# Fitting a nanobody to a PadR regulator

An aspartate sits on a loop just past the end of a strand, offering a binder both its backbone and its negative charge. It completes a run of acidic residues on our target, a PadR family transcriptional regulator from Actinomycetes.

Target sequence: MDFKLTPAVVRILQAFLTAPQTPRYGMQLMEAAKVSSGSLYPALTRLERAGWIVGADEDIDPRTEGRPARRYYTMTGEGARTARLELAELSEQMRPPAPTPDWAAGTNPQGA

Starting nanobody: EVQLVESGGGLVQAGGSLRLSCVASGITVGTSTLAWYRQPPGNERDWVATISPTVKLRADSVKGRFTVSRDNAKNTLYLQMNSLEPEDTATYYCWDKANDIWGQGTLVTVSS

Predicted complex (target, then binder):
């Protein structure tokens, strides 16, 4: 994997995975992932280069709409599958060890 | 039963235009997510454009040249193809996302 799963990238991937087939544009992704544009767009570039997402422009006439075309991003099938595996691996690596102190072992049988 | 029937393909010289039609039955085009794909000879099927109730998208390879639209009264999806290039030679298919149904395809050949 040619990029790191930073906290920003993890949040962006989770936002995509909520509905992988739904196209999202930059403002939607910033809101859903709670990241700034400065974190979002470099991450989108890396994810697109890795083939995890595909970007596509709106098919609009900017003169009629009074705004430029937005760029939407959608997860690829392989991207969604790979992202789930990588996030699951990260989640397992971050699992705290089970406690073994006396307070955990001293559960009162009467209080069950 | 959902059926999709493409038409409008043919032979055209480079720089020319064609409009493809996809007549639908068993679904309402105006409330559906529909897409155009193309399969160049000997190659895999490539996404071209998508239309849904909320968004129209097109692939970067056809940006500025192709436009997706629909006519709800005729229950028909369209692909307007301008400035055609030999690389656009392919069989063009329409696809209904909800039912995963494809049309039979219509062949577009662009001569140099």
């Amino acid at each position: 994997m040619d990029f790191k799963l930073t906290p920003a990238v993890v949040r962006i991937l989770q936002a995509f995975l909520t509905a992988p087939q739904t196209p999202r544009y930059g403002m939607q992704l910033m809101e859903a992932a709670k990241v700034s544009s400065g974190s979002l767009y470099p991450a989108l570039t890396r994810l697109e280069r890795a083939g995890w997402i595909v970007g596509a422009d709106e098919d609009i006439d900017p003169r009629t709409e009074g705004r430029p075309a937005r760029r939407y991003y959608t997860m690829t099938g392989e991207g969604a599958r790979t992202a789930r595996l990588e996030l699951a691996e990260l989640s397992e690596q971050m699992r705290p060890p089970a406690p073994t102190p006396d307070w955990a072992a001293g559960t009162n049988p009467q209080g069950a | 039963e959902v059926q999709l029937v493409e038409s409008g393909g043919g032979l055209v010289q480079a720089g020319g235009s064609l409009r493809l039609s996809c007549v639908a039955s068993g679904i309402t085009v105006g409330t559906s997510t529909l897409a155009w794909y193309r399969q160049p000879p000997g190659n895999e099927r490539d996404w071209v454009a998508t239309i849904s109730p909320t968004v129209k998208l097109r692939a970067d390879s056809v940006k500025g040249r192709f436009t997706v639209s629909r006519d709800n009264a005729k229950n028909t999806l369209y692909l307007q193809m301008n400035s055609l290039e030999p690389e656009d030679t392919a069989t063009y298919y329409c696809w209904d996302k909800a039912n995963d149904i494809w049309g039979q395809g219509t062949l577009v050949t662009v001569s140099s």

That aspartate, target Asp59, meets the nanobody's CDR2 loop, which also rests against target Pro23 and Tyr72. Residues belong to the nanobody unless marked as the target's, and numbering is sequential along each chain.

Every structure and change in binding here is computed, and none is measured. Each candidate is built from and compared with the best design so far, called the reference.

## CDR2 and the acidic strand

What does V55I/R58K/K97E do? It is predicted to weaken binding greatly. In the reference, Val55 rests on target Tyr72, Arg58 forms a salt bridge with target Asp59, and Lys97 in CDR3 meets target Gln21. The candidate has no reliable pose to show which edit matters.

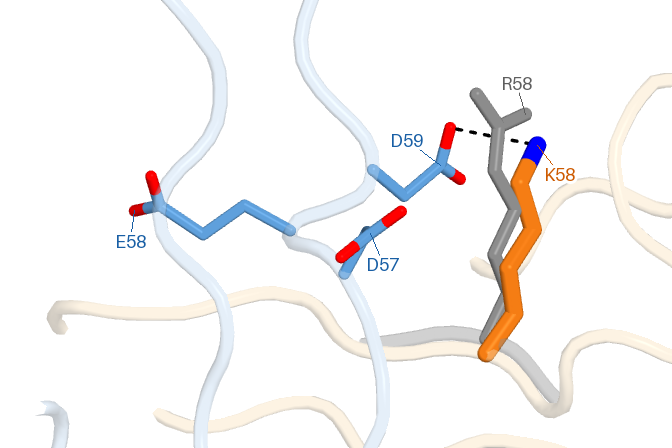
R58K beside target Asp57, Glu58 and Asp59, with the old side chain gray, the new one orange and target residues blue. Throughout, dashed lines are the polar contacts of just the one model drawn; some don't hold up in repeat predictions, and the text doesn't count them.

How about V55I/K97D? Predicted binding again weakens sharply, and the pose is uncertain even with Arg58 kept. Both candidates enlarge residue 55 and reverse the charge beside target Gln21, so either change could be responsible.

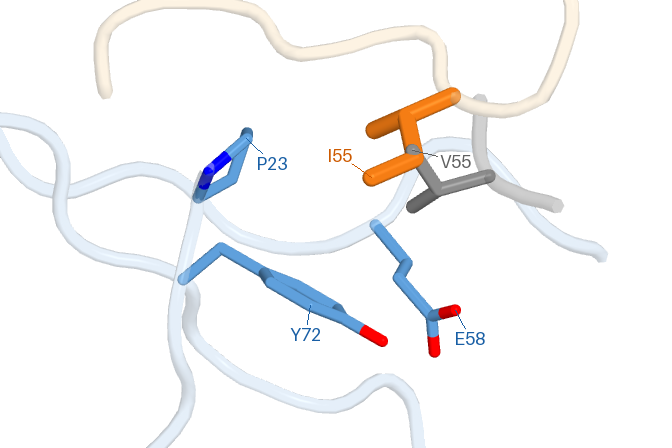
V55I near target Pro23, Glu58 and Tyr72.

What follows from L57K/R58L? Binding is expected to be much weaker, with no dependable pose. Leu57 lies against target Pro23, Glu58 and Tyr72, where lysine may disturb nonpolar packing, while leucine at 58 cannot form a salt bridge.

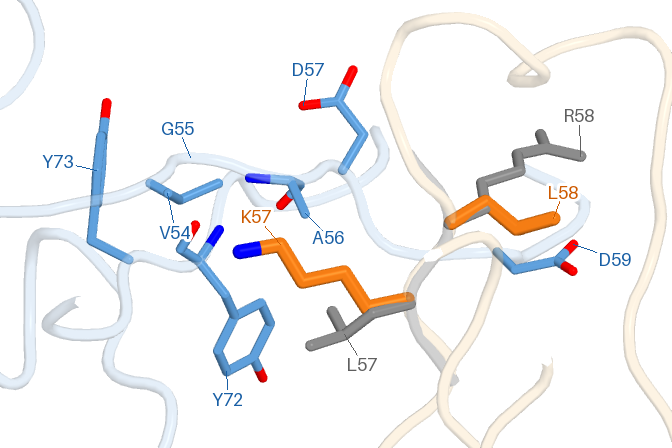
L57K/R58L laid onto the reference pose, near target Asp57, Asp59 and Tyr72.

And A59V, in CDR2? This edit is predicted to strengthen binding greatly and gives a new reference. Ala59 has no lasting contact, whereas valine grazes target Val54, Gly55 and Ala56. The nanobody shifts, bringing framework Tyr37 to target Gln21 and Glu44 to target Gly77, while Arg58 loses its backbone hydrogen bond with target Asp57. The new seating may matter more than valine's own light touch.

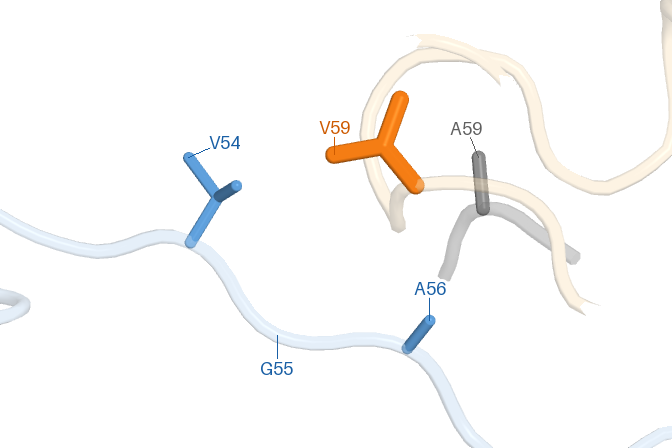
A59V beside target Val54, Gly55 and Ala56.

## Around the target's Pro23 and Tyr72

How does T50F/D100N fare? It is predicted to weaken binding. In CDR2, Thr50 only brushes target Pro23, while phenylalanine packs against it; residue 100 in CDR3 makes no stable contact either way. Aromatic rings often suit proline, so these contacts do not explain the loss.

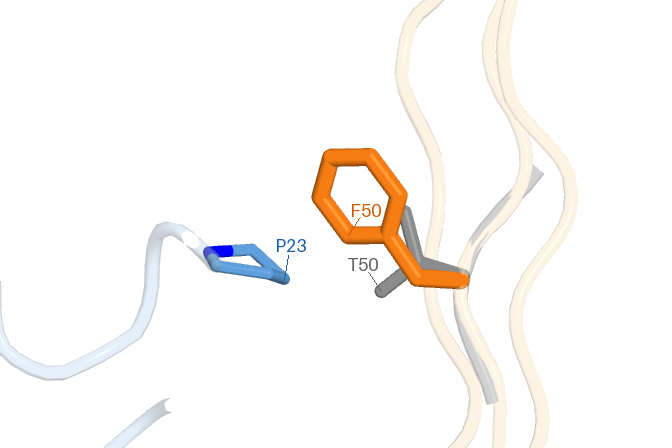
T50F beside target Pro23.

What about G30S/V55I/K56R? Modelled binding strengthens, and all three edits carry forward. Arg56 keeps lysine's backbone hydrogen bond with target Asp59 and adds packing against it, plausibly helped by its broad, positive tip. Ile55 skims target Glu58 and Tyr72 as valine does, and residue 30 in CDR1 stays unengaged. No single edit can take the credit.

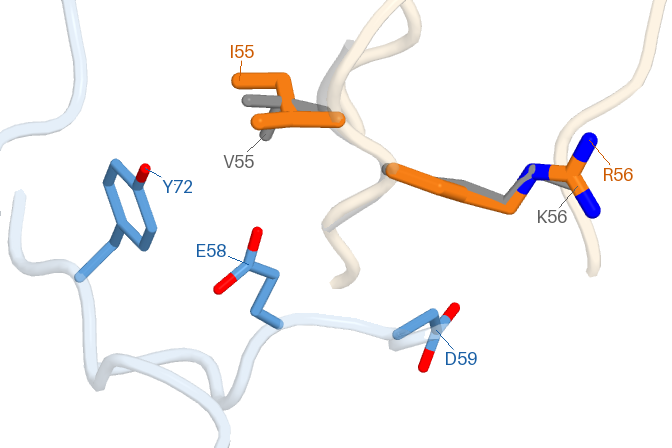
K56R and V55I near target Glu58, Asp59 and Tyr72.

What does T50F/D100N do on this reference? The prediction is again weaker binding. Phe50 settles on target Pro23 and Asn100 grazes target Gln21, but framework Asp60 loses its backbone hydrogen bond and packing with target Gly55, which may offset the gains.

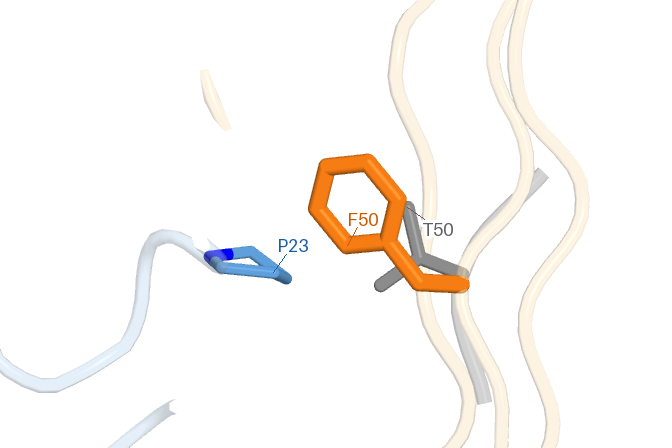
T50F next to target Pro23.

And T50F alone? It is predicted to weaken binding greatly. The ring reaches target Pro23 and framework Trp47 gains contact with target Val54, while Asp60 stops packing against target Gly55. Phenylalanine is costly in this setting, though the contacts hardly account for how much.

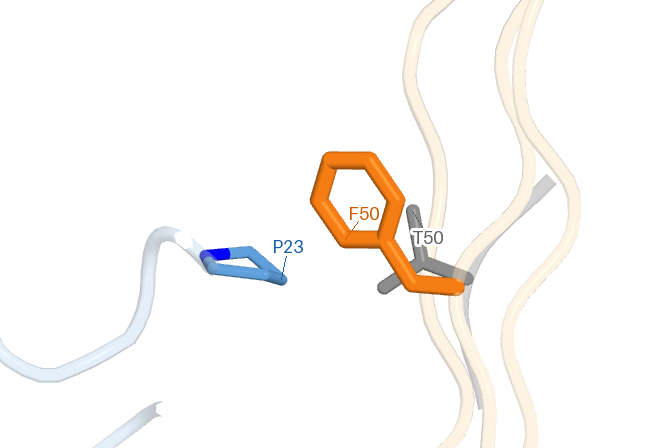
The T50F edit with target Pro23.

What comes of T50W/T54I/L57H? Computed binding weakens steeply, and the nanobody cannot be placed reliably. Bulkier groups replace threonines that lightly touch target Pro23 and Glu58, and polar histidine replaces the well-packed Leu57. Crowding and lost packing are both plausible.

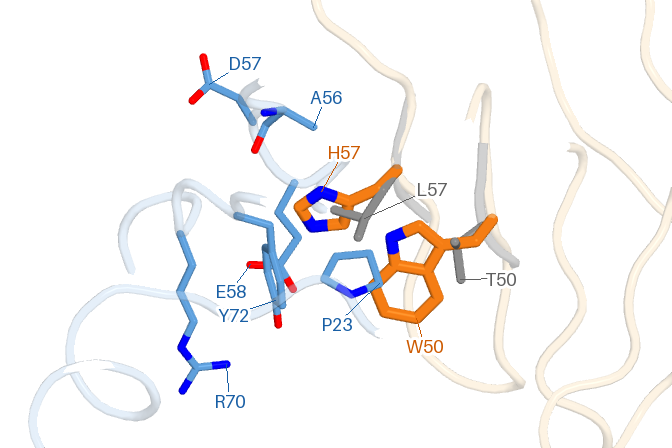
L57H and T50W laid onto the reference pose, near target Pro23, Glu58 and Tyr72.

How does S32N compare? Predicted binding is essentially unchanged, and the reference stays. Neither serine nor asparagine at this CDR1 position holds a contact with the target.

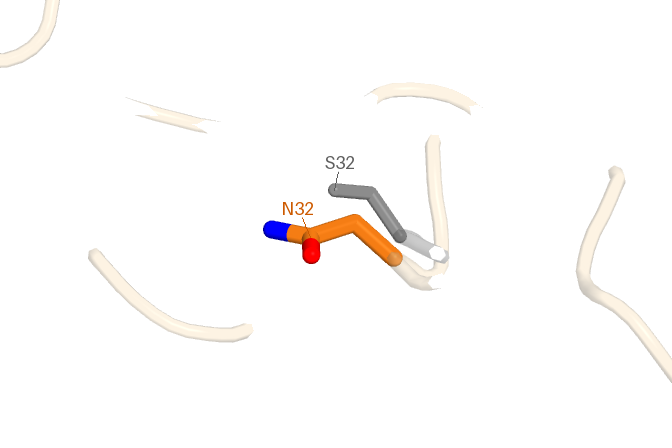
S32N, with no target residue close enough to draw.

What happens with T50Y/R58E/W95S? It is expected to weaken binding severely, leaving no trustworthy pose. Glutamate puts a negative charge where Arg58 pairs with target Asp59, serine removes the CDR3 ring resting on target Gln21, and tyrosine adds bulk by target Pro23. Any of these could contribute.

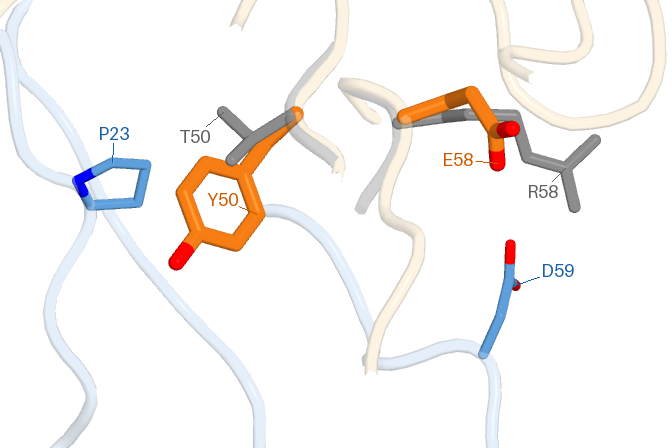
T50Y and R58E laid onto the reference pose, near target Pro23 and Asp59.

Where does V29I/R56K/R58S land? Its modelled binding is far weaker, and its placement is unclear. Val29 in CDR1 has no regular partner, but both arginines engage target Asp59. Since earlier references carry Lys56, losing the Arg58 salt bridge seems the likelier cause.

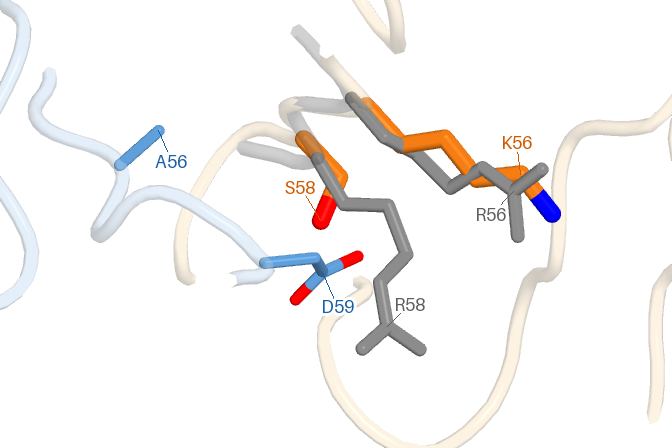
R56K and R58S laid onto the reference pose, near target Ala56 and Asp59.

What about T33S/T50F? The pair is predicted to strengthen binding and becomes the reference. Phe50 packs against target Pro23, Tyr37 moves its hydrogen bond from the backbone to the side chain of target Gln21, and Glu44 bonds to the backbone of target Glu78. Residue 33 in CDR1 has no stable target contact before or after, yet T33S is all that separates this candidate from T50F alone. Perhaps the smaller serine gives the ring room to settle.

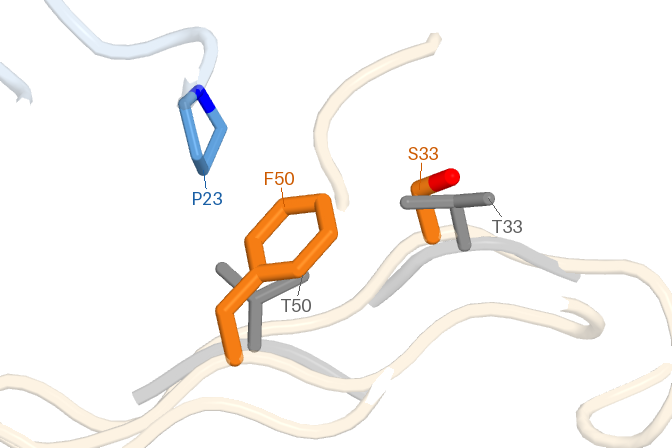
T50F and T33S with target Pro23.

## Along the strand from the target's Val54

How does I55L/R56K/R58Y turn out? Binding is predicted to weaken greatly, with no clear pose. Leucine reshapes the side chain now resting on target Tyr72, and both arginines at target Asp59 are replaced. Tyrosine has no positive charge to sustain the salt bridge, which may be part of the cost.

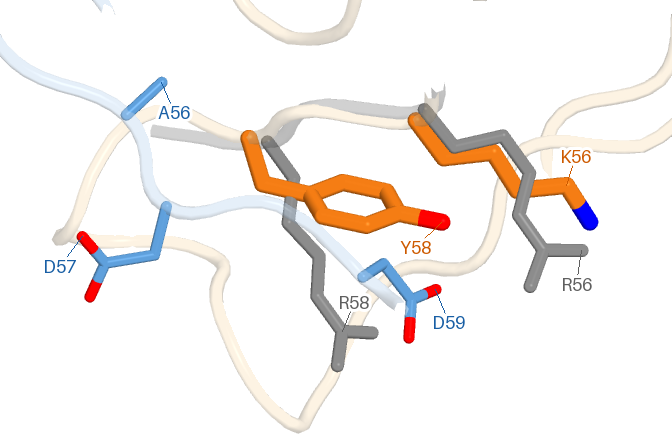
R56K and R58Y laid onto the reference pose, near target Ala56, Asp57 and Asp59.

What does S32N/F50T/V59A bring? It brings a large predicted weakening of binding. Thr50 lets go of target Pro23 and Ala59 of target Val54, while residue 32 remains unengaged. The pose shifts, and Tyr37 and Glu44 lose their bonds to target Gln21, Glu78 and Arg81. This suggests that Phe50 and Val59 together help seat the framework.

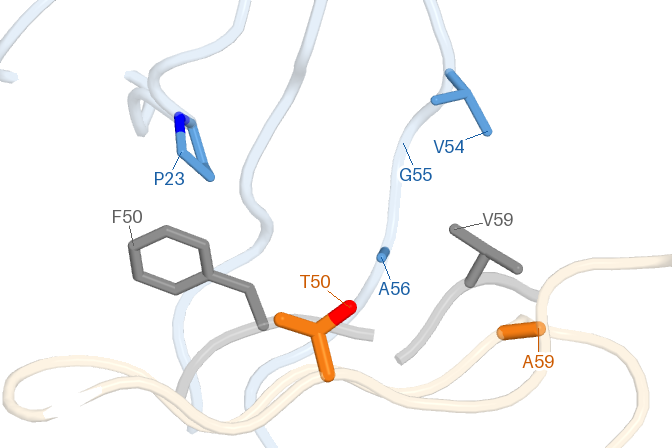
V59A and F50T near target Pro23, Val54, Gly55 and Ala56.

And F50Y/I55V/R56D? Expected binding weakens sharply, and no pose is convincing. Aspartate at 56 could repel target Asp59, although the added hydroxyl by target Pro23 and the shorter side chain by target Tyr72 may also count.

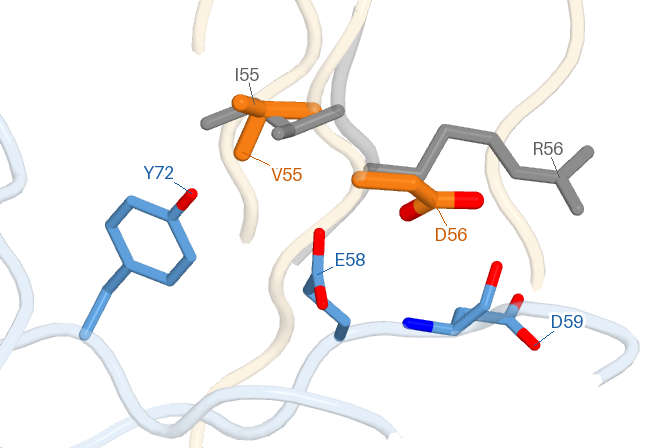
R56D and I55V laid onto the reference pose, near target Glu58, Asp59 and Tyr72.

What is the effect of R56Q/L57W/V59P? It is predicted to weaken binding heavily, leaving the pose unresolved. Glutamine removes a positive charge beside target Asp59, tryptophan may overfill leucine's place by target Pro23 and Tyr72, and proline may distort the backbone near target Val54.

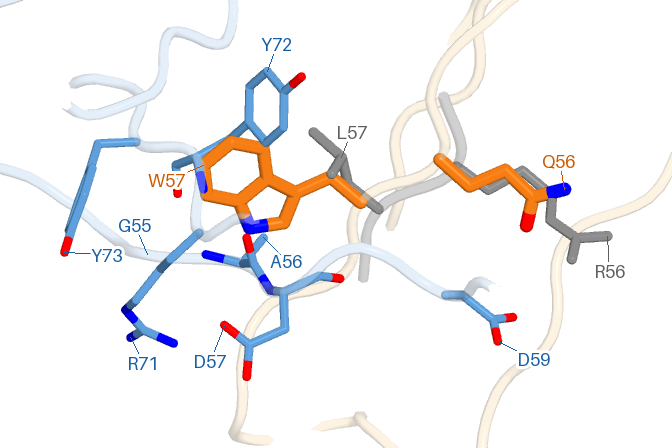
L57W and R56Q laid onto the reference pose, near target Asp57, Asp59 and Tyr72.

How about V59L? Computed binding becomes much weaker. Leucine still packs against target Val54, but Tyr37 and Glu44 lose their hydrogen bonds to target Gln21 and Glu78, and Trp47 leaves target Pro23. With alanine also disfavored, the position seems to need valine's particular size and shape.

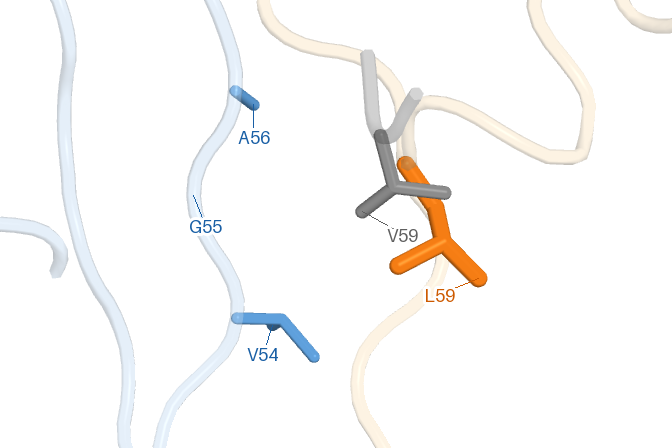
V59L beside target Val54, Gly55 and Ala56.

What does I55V/R58S do? It is predicted to weaken binding. Val55 still rests on target Tyr72, but Ser58 merely brushes target Ala56, and Val59 slips off target Val54. The missing salt bridge to target Asp59 is a likely contributor.

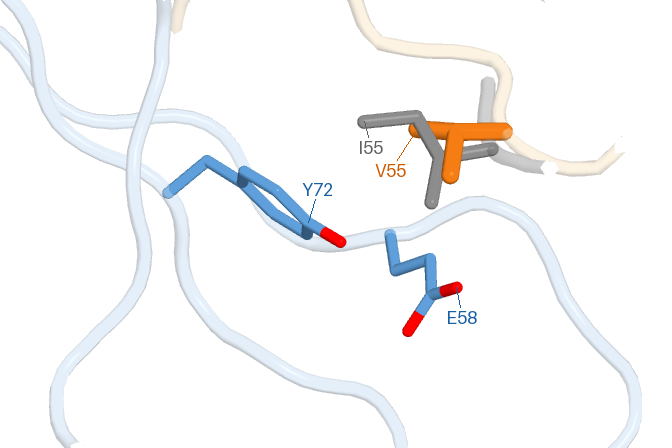
I55V near target Glu58 and Tyr72.

## The whole interface

The best design overall carries G30S/T33S/T50F/V55I/K56R/A59V. It is predicted to bind far more strongly than the start, with a confidently modelled interface.

Final sequence: EVQLVESGGGLVQAGGSLRLSCVASGITVSTSSLAWYRQPPGNERDWVAFISPTIRLRVDSVKGRFTVSRDNAKNTLYLQMNSLEPEDTATYYCWDKANDIWGQGTLVTVSS

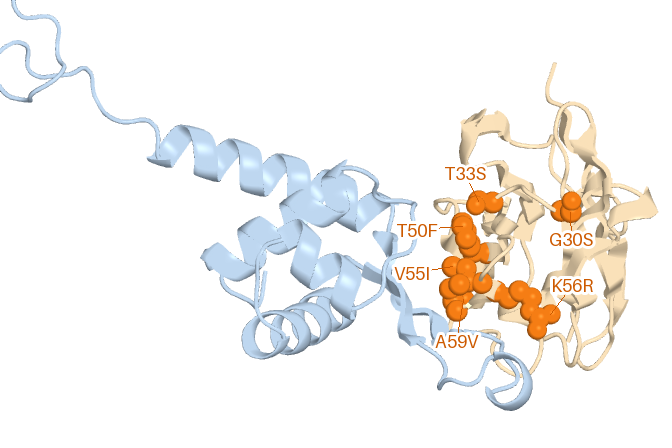
The final complex, with the target pale blue, the nanobody pale orange and side chains that differ from the start as orange spheres.

Along the target's acidic stretch, the predictions favor positive side chains: Arg56 and Arg58 at target Asp59, and Lys63 at target Asp57. Beside it they favor closely fitted nonpolar ones: Ile55 and Leu57 on target Tyr72, Phe50 on target Pro23 when Ser33 accompanies it, and, most clearly, Val59 on target Val54. Trp47 and Trp95 add aromatic packing, Tyr37 hydrogen bonds to target Gln21, and Glu44 and Asp60 pair with target Arg81 and Arg71.

The predictions disfavor alanine or leucine at 59, and a ring at 50 while Thr33 remains. Every candidate that replaces Leu57 or Arg58, or makes residue 56 or 97 acidic, also has weaker predicted binding, though those edits always come with others.